# A helical minibinder for an anti-sigmaB factor antagonist

The target is an anti-sigmaB factor antagonist from Bacillaceae, a type of protein that helps regulate the bacterial general stress response. The site is a mostly helical surface, with a hydrophobic middle and acidic residues around it.

Target sequence, possibly one domain of the protein: MFLYELAKNGQNVDVYFKGDLDIEATEAMEAMFQEIRCFHTVSFDLSAVPFVDSTGIGLLVHFIDALKEDGKQVMIFGIQPEVNEVFRIVQLEEILGVPMFCQSRGDQLE

Starting binder, 75 residues with two helices facing the site: NDDERERIERLVRYFEPWFDRFRDIFEDLLDDLKNGKGGFFDSPRILDRFKKMFDRSKERFDEYIEEKRKKAEEQ

Folding the sequences together gives this model.
């Protein structure tokens, strides 16, 4: 089962995904997208996402492209090693054009 | 219903070229391996894992769409 939780802070929202990112995530991702449209900065945390397949990556690209077209700033944190291997194979950072990190957002603070 | 049928068909239109993109990436990586340009991404083990992931993803996508189409036709 794929789930999301939101942490809202002013014009910022942190989206915490949990579970496998594959075709079964479609309805949750659609619901998430509608719920976060009012925020300006969106961070996605994938630290509880142990698996991704090509369909799951397609969902990510689809919704992140839509957020960028709405003028939002988007960042991705918490990418696990095996998931990052897949992301590197498909050159996801180049496709998305957003900052992507293996570390959690908290580790990026100075 | 008709709204759900349209949503399903939009998913199909999005994902068809997306799967073509993954196939093209695999073919490019395979070419690089043949030409001795291999890096971390071009090892036979990694290419095999990528191919298996693609095949399973496509199969699951096709099953998902078939299931959703059937449900939309019943309503």

The target's Ser54 to His62 stretch runs through the site. Ile23 and the acids Asp22, Glu27 and Asp53 lie to one side, and Glu85, Val86, Ile89, Val90 and Ile95 to the other.

All structures and binding outcomes here are computational predictions, not measurements. Each mutant is made from the baseline, the best design up to that point, and compared with it.

## The Glu85 edge and the aspartate pair

F40S+F41P+I46K ranks better than the start and becomes the baseline. In the binder's loop, position 40 stays off the target, while Pro41 gives up the phenylalanine's contact with target Ile89 and only grazes Arg88. On helix 2, Lys46 trades Ile89 packing for a salt bridge to target Glu85, though it also approaches the positive Arg88. Binder Arg49 loses its Glu85 bridge, Asp42 pairs with Arg88 while nearing Glu85, and Phe26 reaches Ile89. The edge is rearranged, and no single swap can take the credit.

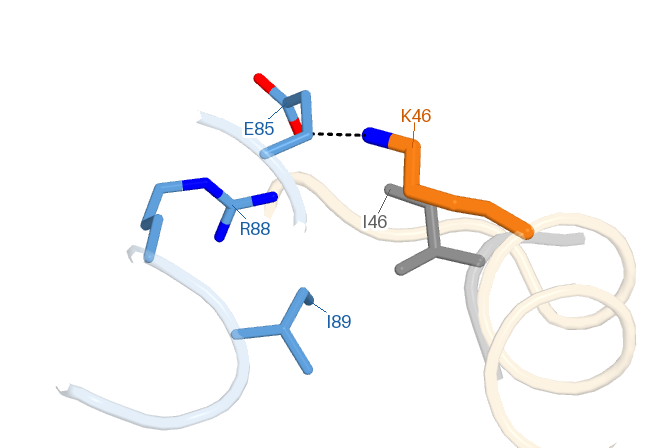
I46K near target Glu85, Arg88 and Ile89, with the old side chain gray, the new one orange and target residues blue. The close-ups each come from a single predicted structure, whose polar contacts are dashed; the text counts only contacts that most of the models share.

R60I is computed to be strongly unfavorable. Arg60, on binder helix 2, lies against target Asp22 and forms salt bridges with both Asp22 and Asp53. With isoleucine, the binder can no longer be placed reliably. The likely cause is a hydrocarbon side chain facing two carboxylates that have lost their counter-charge.

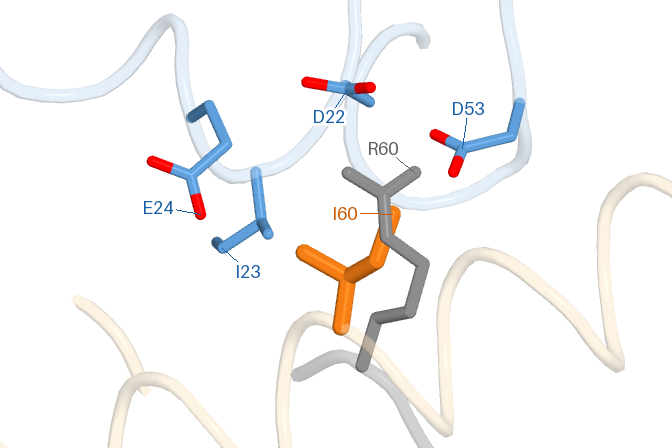
R60I laid onto the earlier design's pose, beside target Asp22, Ile23, Glu24 and Asp53.

With R21F+R60K the design ranks better, and both swaps carry forward. Lys60 keeps the bridges to target Asp22 and Asp53. On helix 1, Phe21 rests against target Ile95 as the arginine did, and binder Phe15 gains a contact with Ile23. An aromatic ring plausibly suits Ile95 better than a charged group, but the two swaps are not tested separately.

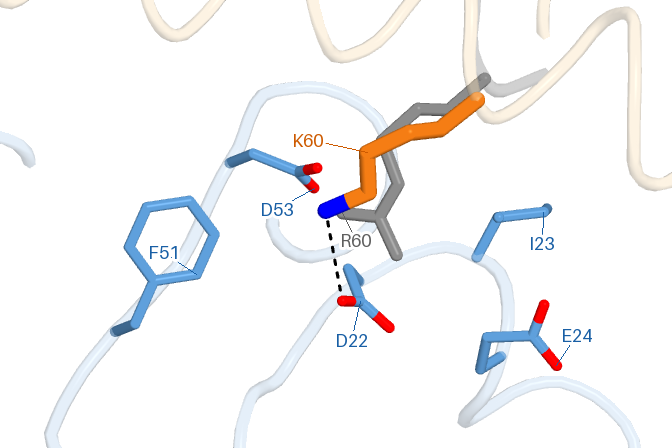
R60K among target Asp22, Ile23, Glu24, Phe51 and Asp53.

K60L ranks far worse. The lysine's bridges to the target aspartates are impossible for leucine, and the predicted binding mode becomes uncertain. Two cations work here and two aliphatic residues do not, which points to charge as the requirement.

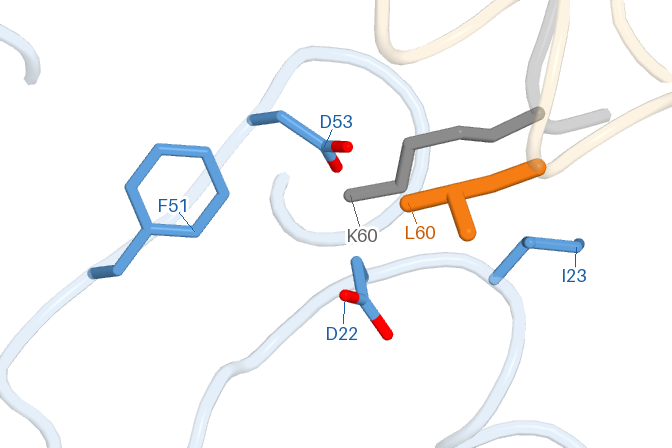
K60L superimposed on the earlier design's pose, with target Asp22, Ile23, Phe51 and Asp53.

## The surface around Ser54 and Gly58

L47R+F54R comes out as highly unfavorable in the computation. On binder helix 2, Leu47 skims target Ile89, and Phe54 sits against target Ser54 and Val86. Neither arginine finds a lasting partner, and binder Lys60 loses its bridge to Asp53. Putting charges where hydrophobic residues sat may disturb the binder's own core as well as the interface.

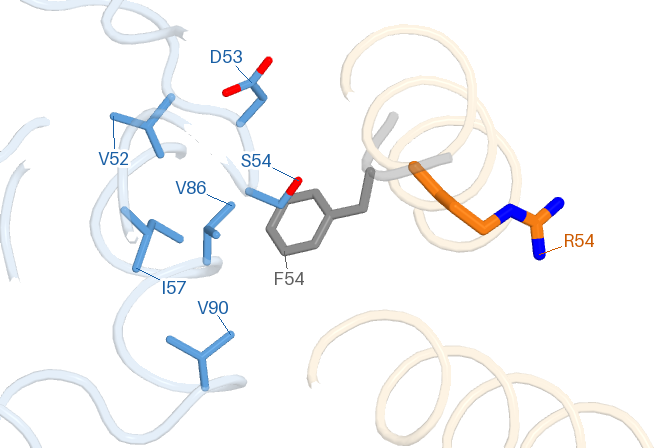
F54R with target Val52, Asp53, Ser54, Ile57, Val86 and Val90.

F22Y+F50M ranks worse. Tyr22 on helix 1 keeps the phenylalanine's contacts with target Ser54, Ile57 and Val90. Met50 on helix 2 still meets Val86 and Ile89 but no longer Glu85. The contacts change too little to explain much, though a hydroxyl in a greasy spot or the loss of a rigid ring could each cost something.

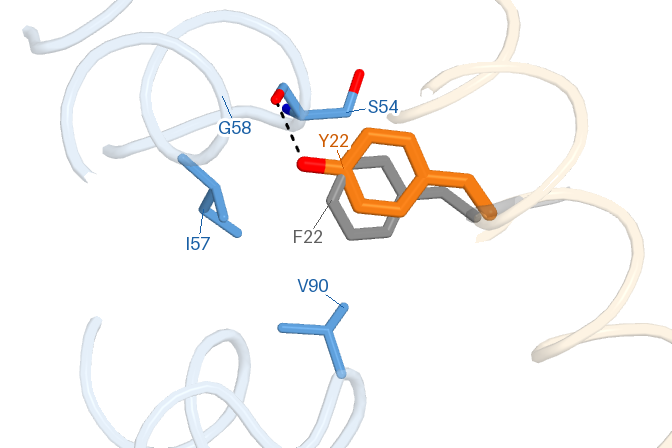
F22Y facing target Ser54, Ile57, Gly58 and Val90.

The triple F15G+F26V+K68W ranks far worse. In the baseline, Phe15 on helix 1 covers target Ile23, Thr55, Gly58 and Leu59, Phe26 just reaches Ile89, and Lys68 on helix 2 pairs with Glu27. The mutant has no dependable docking arrangement. It removes two rings and a charge at once, so this result cannot apportion the damage.

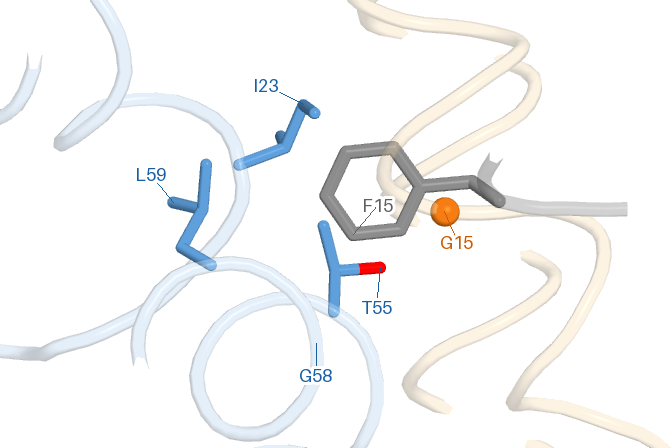
F15G from the triple mutant, near target Ile23, Thr55, Gly58 and Leu59.

On its own, F15G is computed to be very unfavorable. The binder again cannot be positioned with confidence, so this swap is enough to cause that effect. Glycine presumably leaves a hole over target Thr55, Gly58 and Leu59, and it also tends to loosen helices.

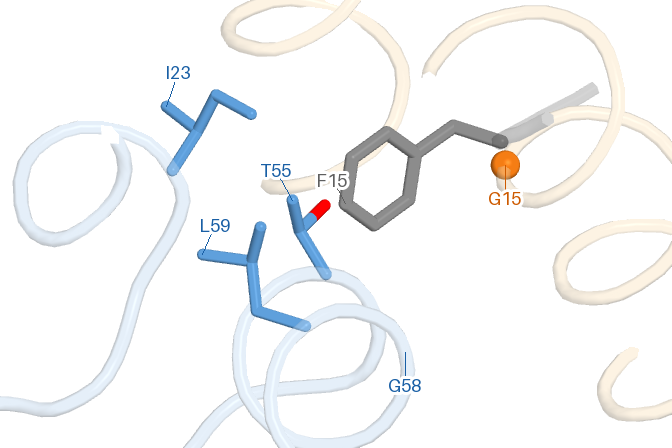
F15G alone, near target Ile23, Thr55, Gly58 and Leu59.

F15H is computed to be favorable and joins the baseline. Histidine meets the same target residues as phenylalanine: Ile23, Thr55, Gly58 and Leu59. Binder Phe21 gains Val90, while Leu11 eases away from Thr26. A smaller, more polar ring may fill this space more comfortably, although no new hydrogen bond appears to explain the gain.

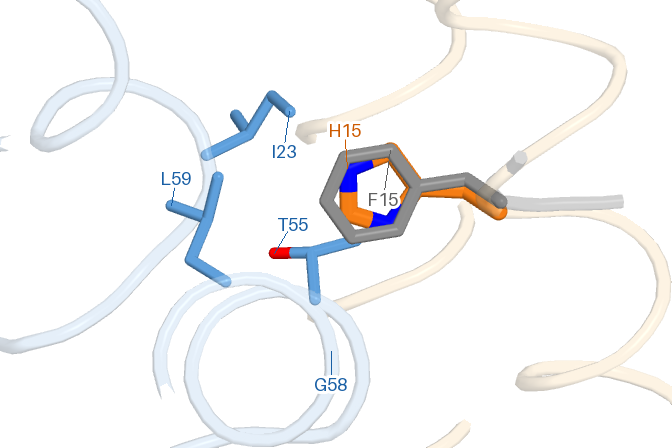
F15H against target Ile23, Thr55, Gly58 and Leu59.

## The Val90 and Ile23 flanks

For F22Q+I25V+R49Y, the ranking is far worse. Binder Gln22 hydrogen-bonds to the side chain and backbone of target Ser54 but loses Ile57. Val25 lets go of Val90 and only brushes Ile89, and Tyr49 exchanges a Glu85 salt bridge for a glancing contact with Phe51. Binder His15 and Phe21 also lose Ile23 and Val90, respectively. New contacts, including binder Trp18 to the Ser54 backbone and Asp42 to Arg88, apparently do not repay these losses.

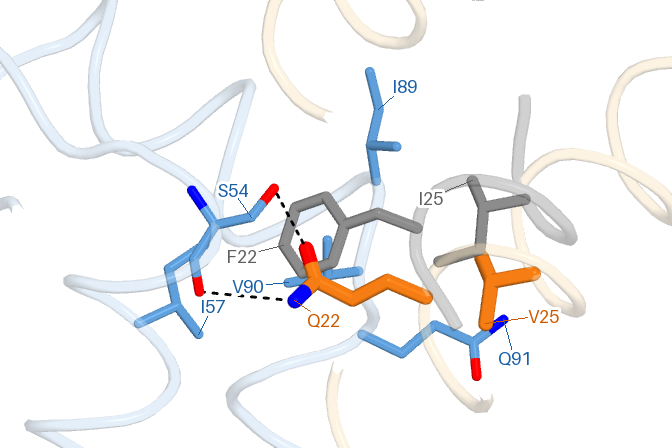
F22Q and I25V with target Ser54, Ile57, Ile89, Val90 and Gln91.

L11F ranks worse. Leu11, early in binder helix 1, hardly reaches target Thr26, whereas phenylalanine settles against both Thr26 and Ile23. However, binder His15 loses Ile23, and Phe19 and Phe61 both lose Thr55. The larger ring seems to gain its contacts by displacing its neighbors.

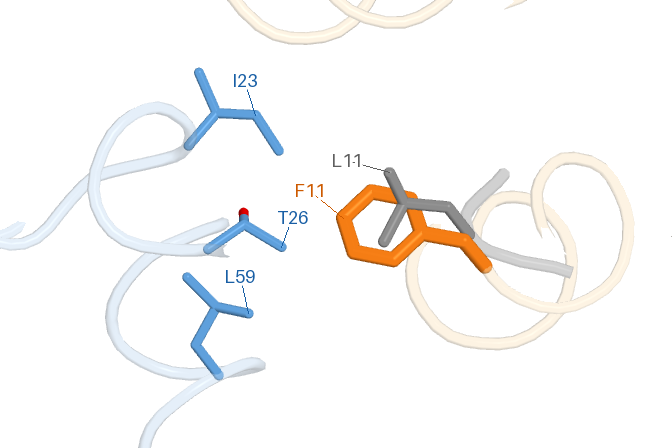
L11F beside target Ile23, Thr26 and Leu59.

The computed effect of K46T+Y64W is strongly unfavorable. Binder Lys46 lies along target Glu85, close to Arg88. Tyr64, on helix 2, leans on Ile23 and Glu24 and hydrogen-bonds to Glu27. The mutant's placement is unreliable. Tryptophan adds bulk and lacks the tyrosine hydroxyl, while threonine removes a charge and is a poorer helix former, so either could contribute.

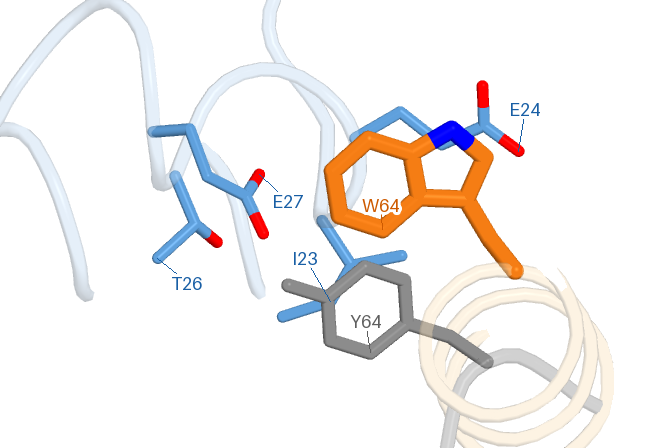
Y64W laid onto the earlier design's pose, near target Ile23, Glu24, Thr26 and Glu27.

P17G+K58R ranks better, and the baseline takes both swaps. Neither binder position, 17 in helix 1 or 58 in helix 2, holds a persistent target contact before or after. The only interface change is that binder Ser57 loses its hydrogen bond to the target Ser54 backbone, so contacts do not explain the gain. Removing a mid-helix proline might relieve strain, but that is a guess.

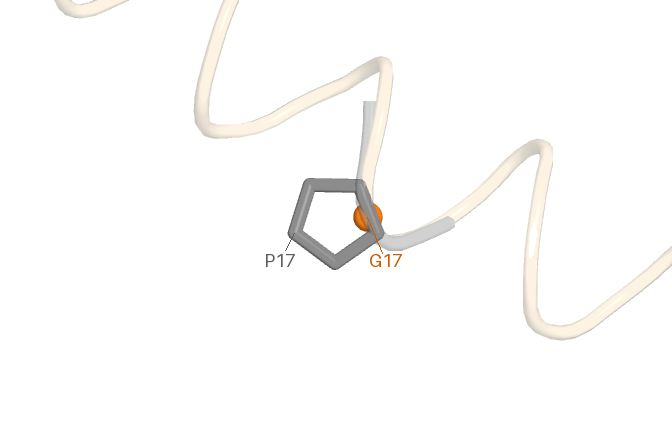
P17G, with no target residue near enough to be drawn.

## Helix 1 along Gly58, Val61 and His62

Y14P+K46I ranks far worse. Binder Tyr14 lies over target Gly58 and His62, with backbone hydrogen bonding to that stretch, while Lys46 now only grazes Glu85. No trustworthy complex emerges for the mutant. Proline is the likelier culprit, since it removes the ring and can distort the helix, whereas isoleucine occupied position 46 in the start.

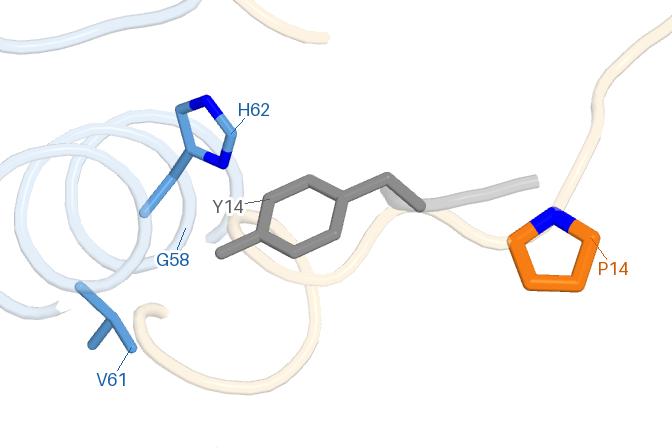
Y14P superimposed on the earlier design's pose, with target Gly58, Val61 and His62.

W18I+I25G is also computed to be very unfavorable. Binder Trp18 spans target Ile57, Gly58, Val61 and Ile95, and Ile25 covers Val90. After both shrink, the binding mode is poorly defined. Gly58 has no side chain, so the surface there probably suits a broad, flat ring, though the loss at 25 may matter too.

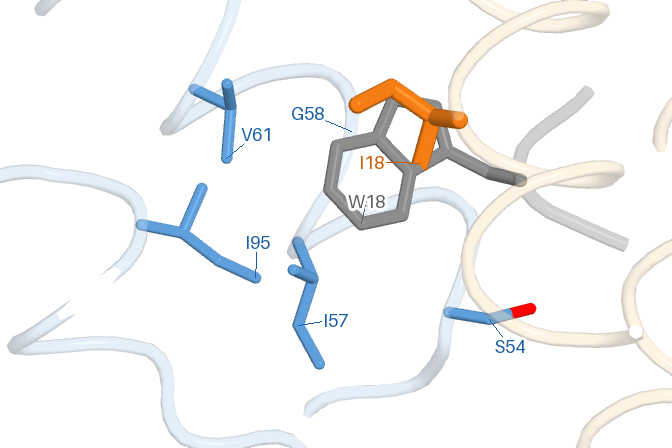
W18I with target Ser54, Ile57, Gly58, Val61 and Ile95.

W18F+L29H lands far worse in the ranking. Binder Phe18 keeps target Gly58 and Val61 but misses Ile57 and Ile95. His29 hydrogen-bonds to the backbone of Ile89, which leucine scarcely reached. Binder Leu11 and Phe26 gain contacts with Thr26 and Ile89, but Phe21 loses Val90 and Asp42 approaches the equally negative Glu85. Tryptophan's reach looks important, although neither replacement for it is tested alone.

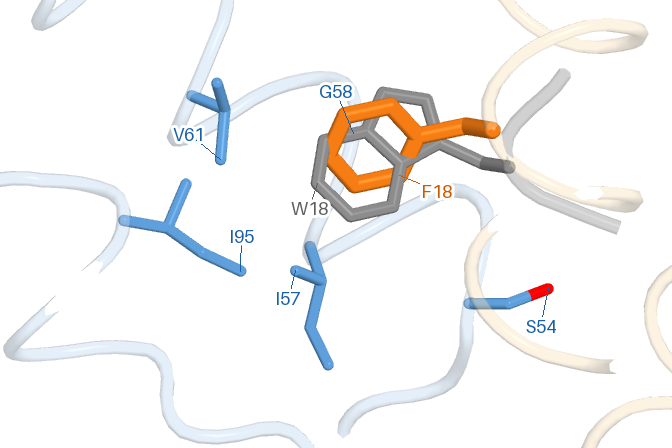
W18F with target Ser54, Ile57, Gly58, Val61 and Ile95.

Y14V+F19P ranks far worse, leaving the baseline in place. Valine cannot reproduce binder Tyr14's hydrogen bonding at target Gly58 and His62, and proline removes the ring that Phe19 sets against Ser54 and Thr55. The binder's position becomes doubtful. Lost packing and a kink in helix 1 are both plausible causes.

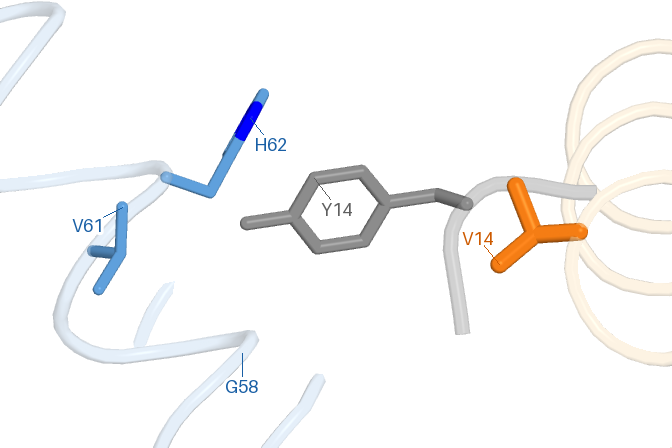
Y14V laid onto the earlier design's pose, beside target Gly58, Val61 and His62.

## The N-terminus and the site's margins

N1S ranks about the same and is not kept. The binder's first residue lies outside the helices and stays clear of the target as either asparagine or serine, so a neutral result makes sense.

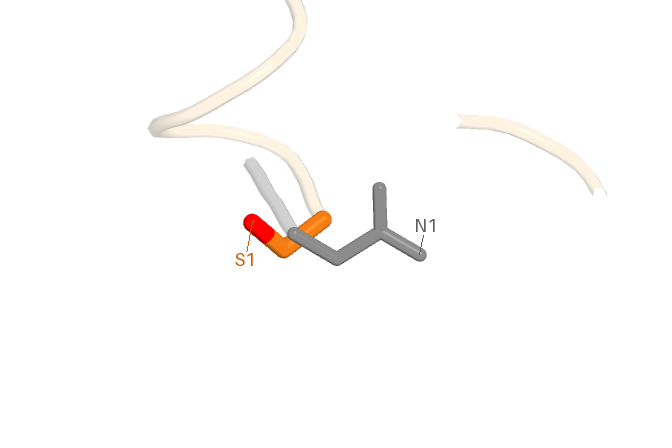
N1S, with no target residue close enough to show.

F21S+K46R+S57A is computed to be highly unfavorable. Binder Ser21 abandons target Val90 and Ile95, and Ala57 still touches Asp53 but cannot make serine's hydrogen bond. Arg46 gains a Glu85 salt bridge, while sitting near Arg88. Binder Phe19 loses Ser54, and Tyr64 loses packing against Glu27. Added contacts from binder Leu11, Trp18 and Leu29 do not compensate. The missing ring and hydrogen bond are reasonable suspects, but neither is isolated.

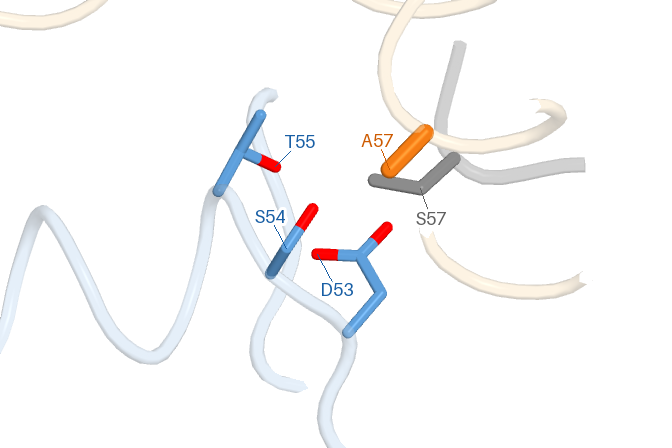
S57A next to target Asp53, Ser54 and Thr55.

## The whole interface

The best design carries F15H+P17G+R21F+F40S+F41P+I46K+K58R+R60K. It ranks far better than the start, and its interface is predicted with confidence.

Final sequence: NDDERERIERLVRYHEGWFDFFRDIFEDLLDDLKNGKGGSPDSPRKLDRFKKMFDRSREKFDEYIEEKRKKAEEQ

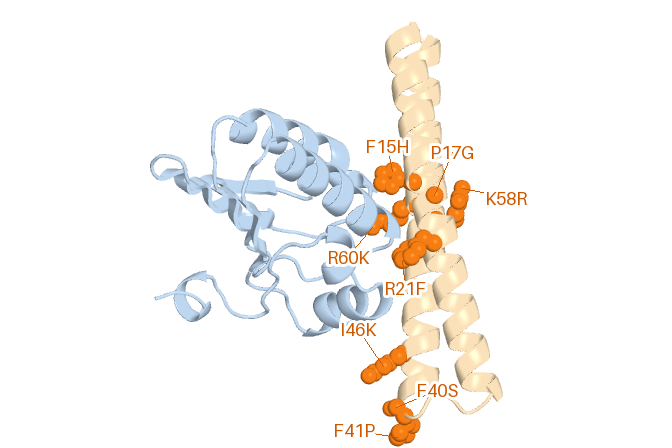
The final complex, with the target pale blue, the binder pale orange and side chains that differ from the start as orange spheres.

The predictions favor a row of rings on binder helix 1. Tyr14 lies over target Gly58 and His62, His15 fills the space by Ile23, Thr55 and Leu59, and Trp18 reaches from Ile57 to Val61 and Ile95. Phe19 and Phe22 cover target Ser54, while Phe21, Phe22 and Ile25 bring hydrophobic bulk to Val90. Position 15 has the cleanest evidence, with histidine ahead of phenylalanine and glycine far behind.

On helix 2, they favor a cation at 60 facing target Asp22 and Asp53, with the Asp22 bridge persisting in the final model. Binder Phe50 covers Ile89, Phe61 covers Ile23 and Thr55, and Ser57 hydrogen-bonds to Asp53. Tyr64 and Lys68 meet target Glu27, and Arg7 from helix 1 pairs with Glu30.

Single swaps argue against aliphatic residues at binder position 60, glycine at 15 and a phenylalanine's bulk at 11. Combined swaps suggest, less firmly, avoiding prolines at 14 and 19, arginines at 47 and 54, and smaller or more polar residues at 18, 21, 22 and 25. In these models, an extra hydrogen bond or salt bridge does not appear to make up for lost hydrophobic cover.